User: A glutamate juts out beside a run of leucines on one helix of my target, a bacterial cytidyltransferase-like domain-containing protein.

The target is: MRTVFTNGCFEILHAGHIALLREAARRGHRLVVGLNSDESVLLLKGVGHPLQPVEARKFALESIRYVDEVVVFDEMRVTRLLLELRPNVWVKGGDYTPETLNKSEVAAAKQVGAEIVIVPKVFNVHTSDIMHKLMLTV

The starting minibinder is: DELENLERVMQQLRDVLGDDVADSKSPREVAQAYKAAVPGRGVTDADVDAIARVVRRYRRLKAEQQQQQ

Folding the sequences together gives this model.
């Protein structure tokens, strides 16, 4: 059984997120999504975040047919989850390059023998752009 | 890394609440004061919980850092 792991805040699910999850699921038999808790998102993005509580974000992810399991974490990084889950593949979105990946996470992925895959963007959609357009129309 | 982000959040709280409230009240009191101070921003009870946890986490790390120095 090949386990694929991907992670993120998933504050407002959009087509870019769905495309990423579909591509991740294609790389194995089981897709586990690491989801930043409310505390973790607040720590990463500052006051005003997250845009939705973790319970809502988890429910949304679990409703997507590509997702087999959602694991919530409080840390800024998925280093511990990578070491504990030992996935066969760790998928990152196309906004990352090998040089911009977090060193601790990369080391954990290598330690457990996970293949690191950076998935190219299929859609050019970002939560910040959606938020900006909504504020202009409201 | 982690401490840098915690200090950023604490500074955001200090900017709204003042240093005395942000640095001396209990974590939950700080979070509740923030909610009260920005009534138009839609701060929920989940947000209050998250803010309180960040304040608590920050104070623990600062205390540990001071013990090592």
């Amino acid at each position: 059984m090949r386990t694929v792991f991907t992670n993120g805040c998933f504050e407002i699910l959009h087509a870019g997120h769905i495309a990423l999850l579909r591509e991740a699921a294609r790389r194995g038999h089981r897709l586990v999504v690491g989801l930043n808790s409310d505390e973790s998102v607040l720590l990463l993005k500052g006051v005003g975040h997250p845009l939705q509580p973790v319970e809502a974000r988890k429910f949304a992810l679990e409703s997507i047919r590509y997702v087999d399991e959602v694991v919530v974490f409080d840390e800024m990084r998925v280093t511990r989850l990578l070491l504990e889950l030992r996935p066969n593949v760790w998928v990152k979105g196309g906004d990352y390059t090998p040089e911009t990946l977090n060193k601790s996470e990369v080391a954990a992925a290598k330690q457990v023998g996970a293949e690191i895959v950076i998935v190219p963007k299929v859609f050019n959609v970002h939560t910040s752009d959606i938020m900006h357009k909504l504020m202009l129309t409201v | 890394d982690e401490l840098e982000n915690l200090e950023r959040v604490m500074q955001q709280l200090r900017d709204v609440l003042g240093d005395d409230v942000a640095d001396s009240k209990s974590p939950r009191e700080v979070a509740q004061a923030y909610k009260a101070a920005v009534p138009g921003r839609g701060v929920t009870d989940a947000d209050v919980d998250a803010i309180a946890r960040v304040v608590r986490r920050y104070r623990r790390l600062k205390a540990e850092q001071q013990q090592q120095q």

Reply: That glutamate is the target's E39, near L42 and L43, and the binder meets them with helices 1 and 4. All structures and binding effects here are computed, not measured.

User: The starting design is the template, and every swap is in the binder. Take D to E at position 1 and A to G at 46. D1 forms a salt bridge with target R77, while A46 grazes target D38 and P53. Is this variant predicted to bind more strongly?

Reply: No, it appears to bind more weakly. Neither new residue holds a contact. The lost bridge or glycine loosening helix 4 could be responsible.

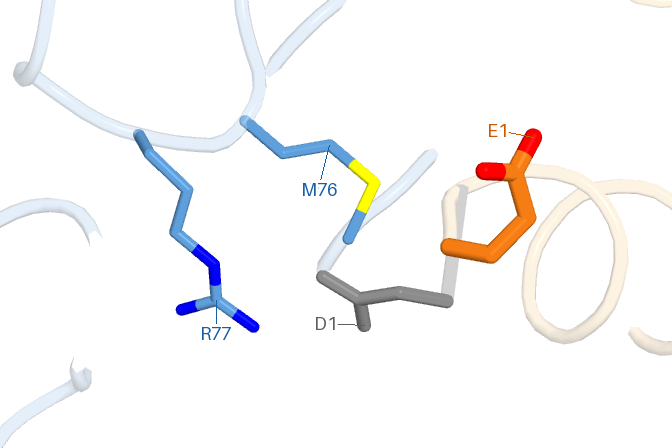
D to E at position 1 near target M76 and R77, with the old side chain gray, the new one orange and target residues blue. Only one of the repeated predictions is pictured each time, with dashes for its possible hydrogen bonds; some don't hold up in repeat predictions, and the text doesn't count them.

User: Next are L to I at 17 and E to A at 29, neither in steady contact with the target. Classify the variant as affinity-enhancing, affinity-reducing or neutral.

Reply: Affinity-enhancing, by prediction, so it becomes the template. The new residues also stay off the target, leaving the gain unexplained by contacts.

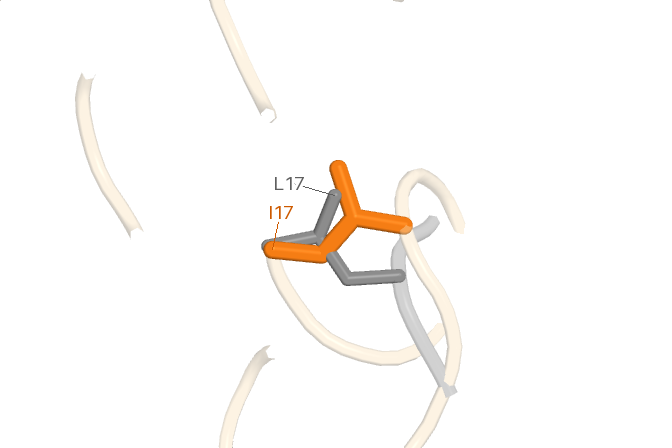
L to I at position 17, with no target residue nearby.

User: R57 lies against target E39, forms a salt bridge with it and hydrogen-bonds to the D74 backbone. Should R to L at 57 bind worse than the template?

Reply: Yes, the prediction is worse. Leucine only brushes E39. Lacking charge and side-chain hydrogen-bond donors, it probably suits this acidic patch poorly.

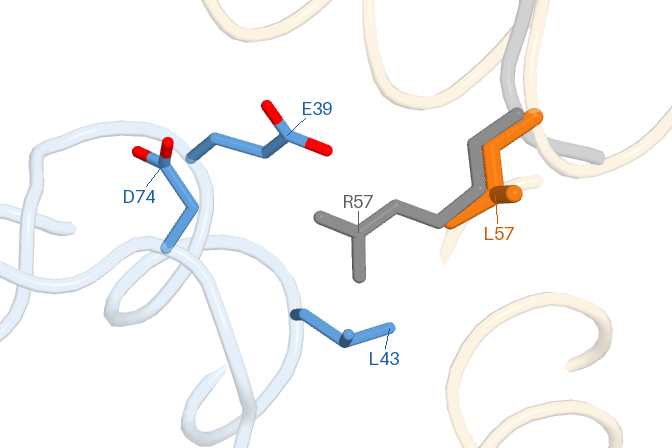
R to L at position 57 near target E39, L43 and D74.

User: How does binding shift with R to P at that position, plus A to I at 50, which rests against target D38?

Reply: Predicted binding shifts downward. I50 reaches target D38, L42 and P50, and binder R53 bridges to E39, but P57 holds no contact and binder I51 leaves L42. Losing R57 again is a plausible cause, and proline may distort the helix.

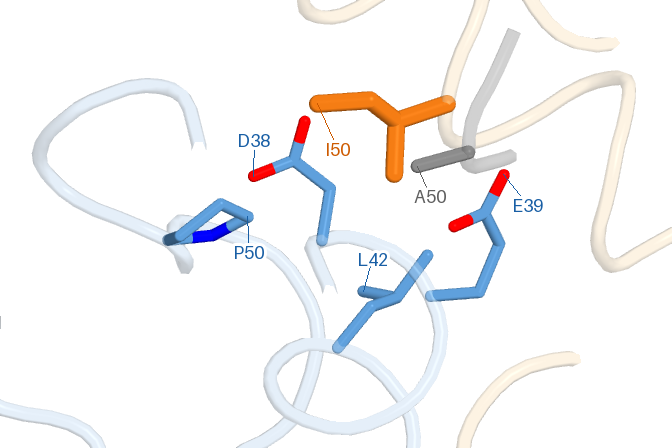
A to I at position 50 near target D38, E39, L42 and P50.

User: Try R to K at 8 and I to V at 51. R8 hydrogen-bonds to the target backbone at L43 and L44, and I51 sits against L42. Is stronger binding predicted?

Reply: No, it appears comparable, and the template stays. V51 still meets L42, while K8 loses the hydrogen bonds, suggesting they are dispensable here.

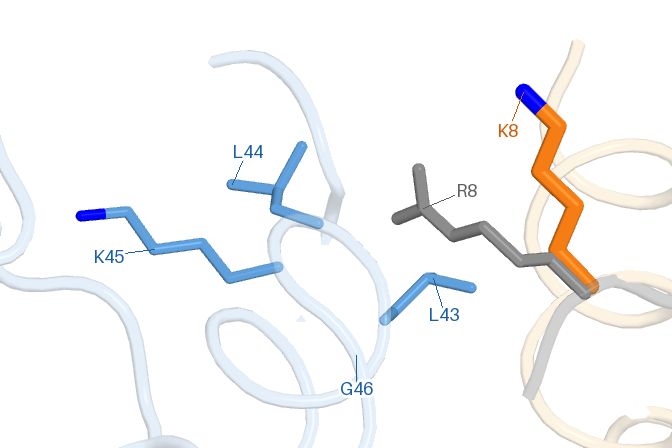
R to K at position 8 near target L43, L44, K45 and G46.

User: How would you classify I to M at 51, against target L42, with D to P at 47, which skims target P50?

Reply: Neutral in the prediction, so neither is kept. M51 retains L42 and P47 meets D38. Binder D45 gains target G48, and binder A50 and R53 engage E39 further, without net benefit. Position 51 seems to accept various hydrophobic side chains.

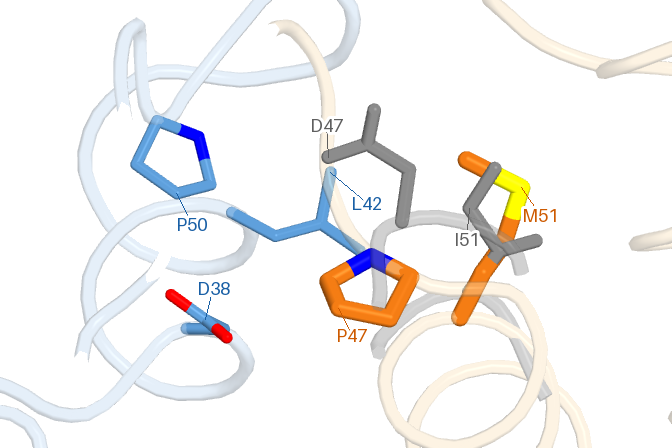
I to M at position 51 and D to P at 47 near target D38, L42 and P50.

User: Consider N to Q at 5 and Q to I at 12. N5 touches target L43 and M76 and hydrogen-bonds to the L43 backbone. Q12 both touches V47 and bonds to its backbone. Should this bind worse?

Reply: Yes, far worse by prediction. The binder adopts a different pose, with Q5 on L42 and I12 on E39 and D74. Those backbone bonds may set its orientation: glutamine is longer than asparagine, and isoleucine's side chain cannot hydrogen-bond. Either swap could be responsible.

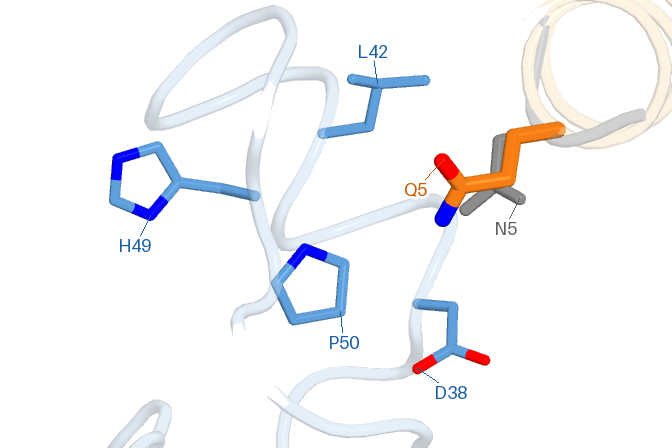
N to Q at position 5 near target D38, L42, H49 and P50, with the old binder overlaid on the new pose.

User: E2 leans on target M76, and R53 on target E39. How does binding shift with E to L at 2 and R to K at 53?

Reply: It is predicted to shift upward, making this the template. Both keep their partners. Leucine plausibly suits the greasy methionine better, while lysine preserves a positive charge near E39, but their contributions cannot be separated.

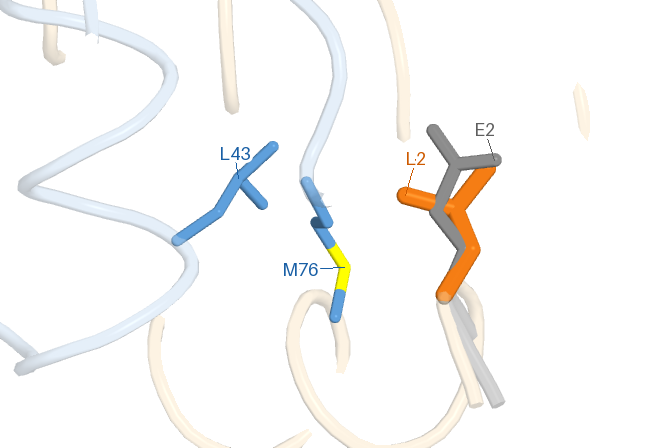
E to L at position 2 near target L43 and M76.

User: In this template, D1 only grazes target M76. Is D to I at 1 predicted to bind more strongly?

Reply: No, it appears to bind far more weakly. I1 grazes M76 too, so contacts don't explain it. Aspartate may stabilize the start of helix 1.

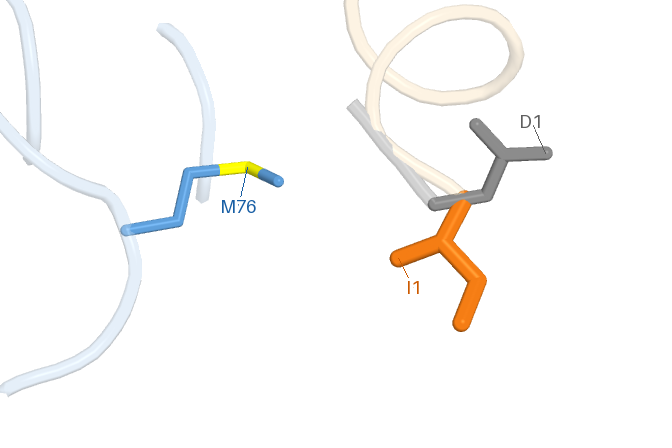
D to I at position 1 near target M76.

User: Classify A to R at 46, where alanine lightly touches target D38 and P53.

Reply: Affinity-reducing, as modelled. R46 lies against P53 and forms a salt bridge with target E55, and binder L2 gains L43. The added contacts don't account for the decline.

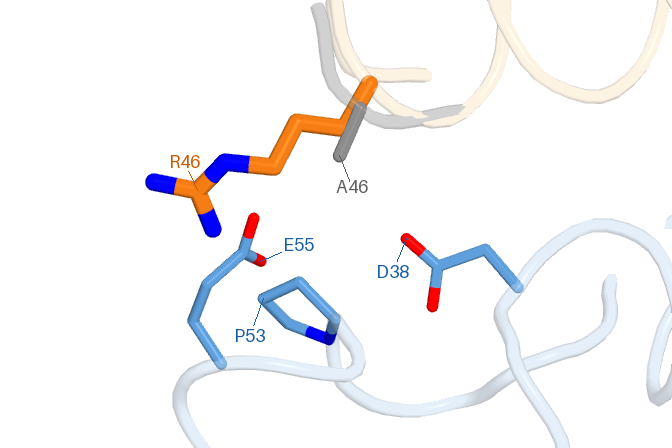
A to R at position 46 near target D38, P53 and E55.

User: Y34 brushes target V47 and G48. Should Y to R at 34 bind worse?

Reply: Yes, it is expected to bind far worse. R34 has no lasting contact, although binder V9 gains L43 and binder R41 bonds to the target P50 backbone. The aromatic ring may support the binder's own fold.

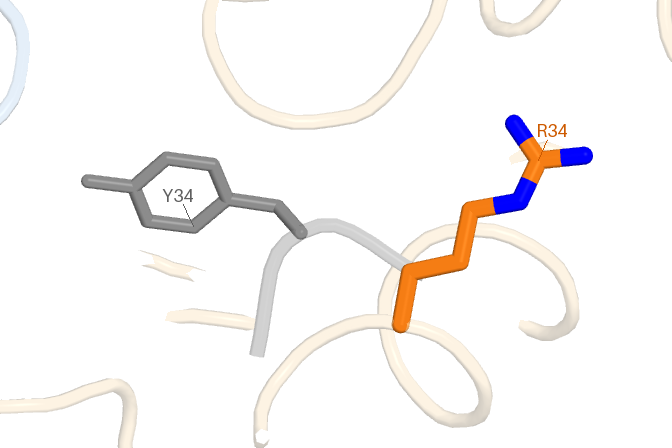
Y to R at position 34, with the old binder overlaid on the new pose and no target residue nearby.

User: What shift comes with R to L at 8 and V to F at 54? R8 bonds to the target's L43 and L44 backbone, and V54 nestles against L42 and L43.

Reply: A large downward one is predicted, with no reliable binding geometry. Since the K8 variant tolerates losing those bonds, crowding by phenylalanine is a reasonable suspect, though unproven.

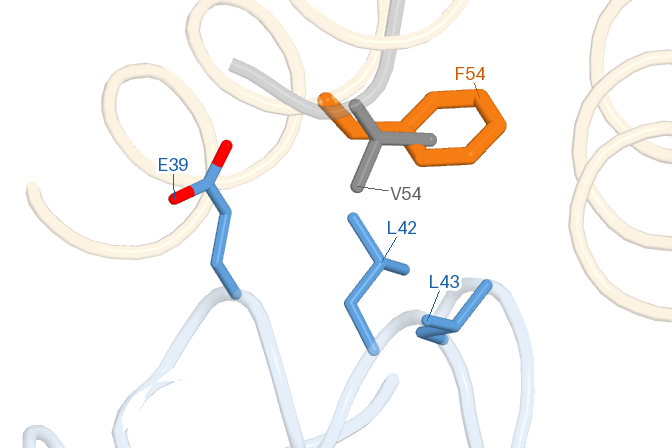
V to F at position 54 near target E39, L42 and L43.

User: Take D to A at 19 and D to R at 49, both without steady target contacts. Is stronger binding predicted?

Reply: No, it appears comparable, and the template stands. Neither replacement engages the target, which may be why these charge changes matter little.

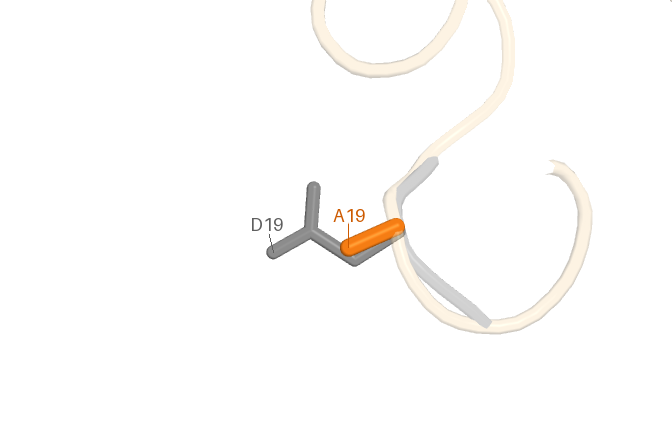
D to A at position 19, with no target residue nearby.

User: L6 presses against target L43. Classify L to A at 6.

Reply: Predicted to be affinity-enhancing, so this becomes the template. A6 only skims L43, while binder L2 now rests against it. The smaller side chain may let helix 1 settle more comfortably.

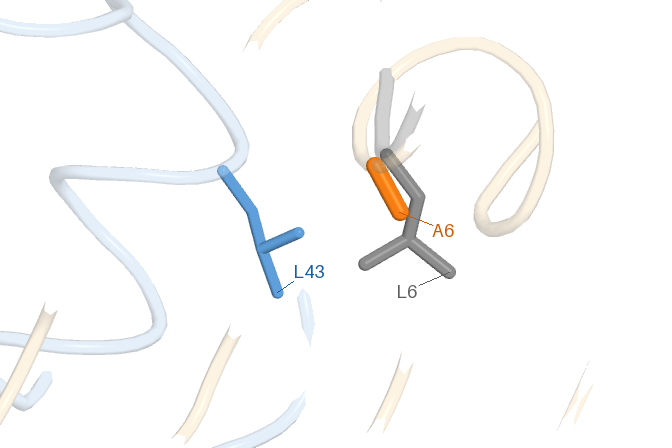
L to A at position 6 near target L43.

User: Now try A to E at 6, skimming target L43, and V to L at 9, against target L42. Should that bind worse?

Reply: Yes, far worse in the prediction, and no dependable pose emerges. A charge beside L43, extra bulk against L42, or both may disrupt the fit.

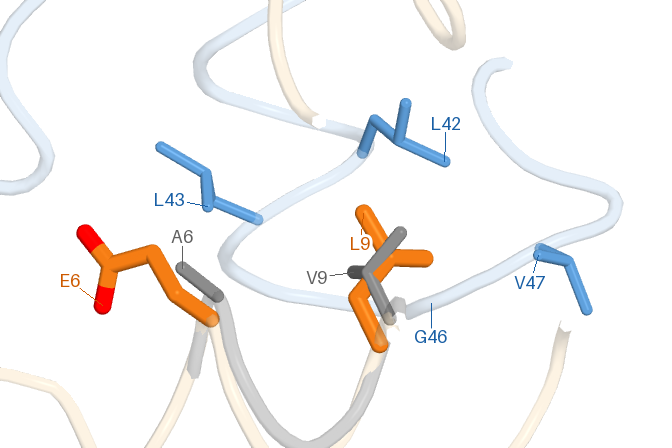
V to L at position 9 and A to E at 6 near target L42, L43, G46 and V47.

User: How does binding shift with V to I at 16 and A to S at 33, where neither holds a target contact?

Reply: Predicted binding doesn't shift, so neither is kept. I16 brushes target V47, apparently too lightly to matter, and S33 stays clear.

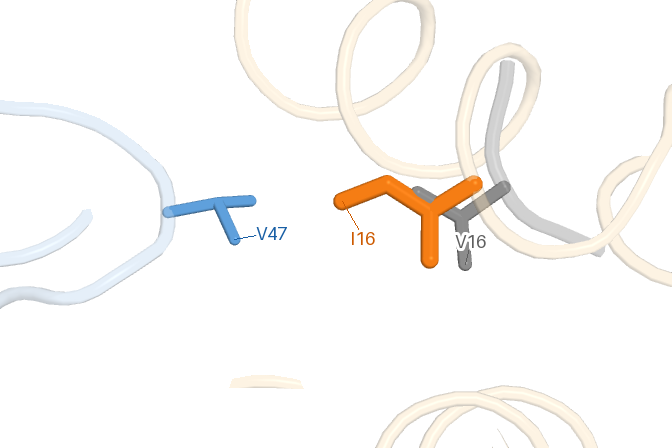
V to I at position 16 near target V47.

User: Which design is best overall?

Reply: The template carrying L2, A6, I17, A29 and K53. It has a confidently modelled interface and is predicted to bind far better than the start.

Its sequence is: DLLENAERVMQQLRDVIGDDVADSKSPRAVAQAYKAAVPGRGVTDADVDAIAKVVRRYRRLKAEQQQQQ

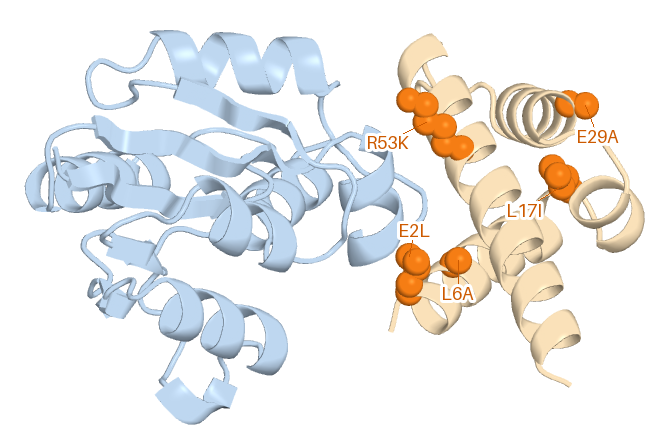
The final complex, with target pale blue, binder pale orange and side chains that differ from the start as orange spheres.

User: What does this target want from a binder?

Reply: The predictions favor a snug hydrophobic face over target L42, L43 and M76: leucine at binder position 2, alanine at 6, valines at 9 and 54, and a hydrophobic residue at 51. Around it, they favor N5 and Q12 bonding to the target backbone at L43 and V47, and positive side chains facing E39, especially R57. They also favor retaining D1, Y34 and A46, for less clear reasons.

They disfavor an uncharged residue at 57 and, judging from paired swaps, extra bulk at 9 or 54 or charge at 6. Added contacts alone do not ensure better predicted binding.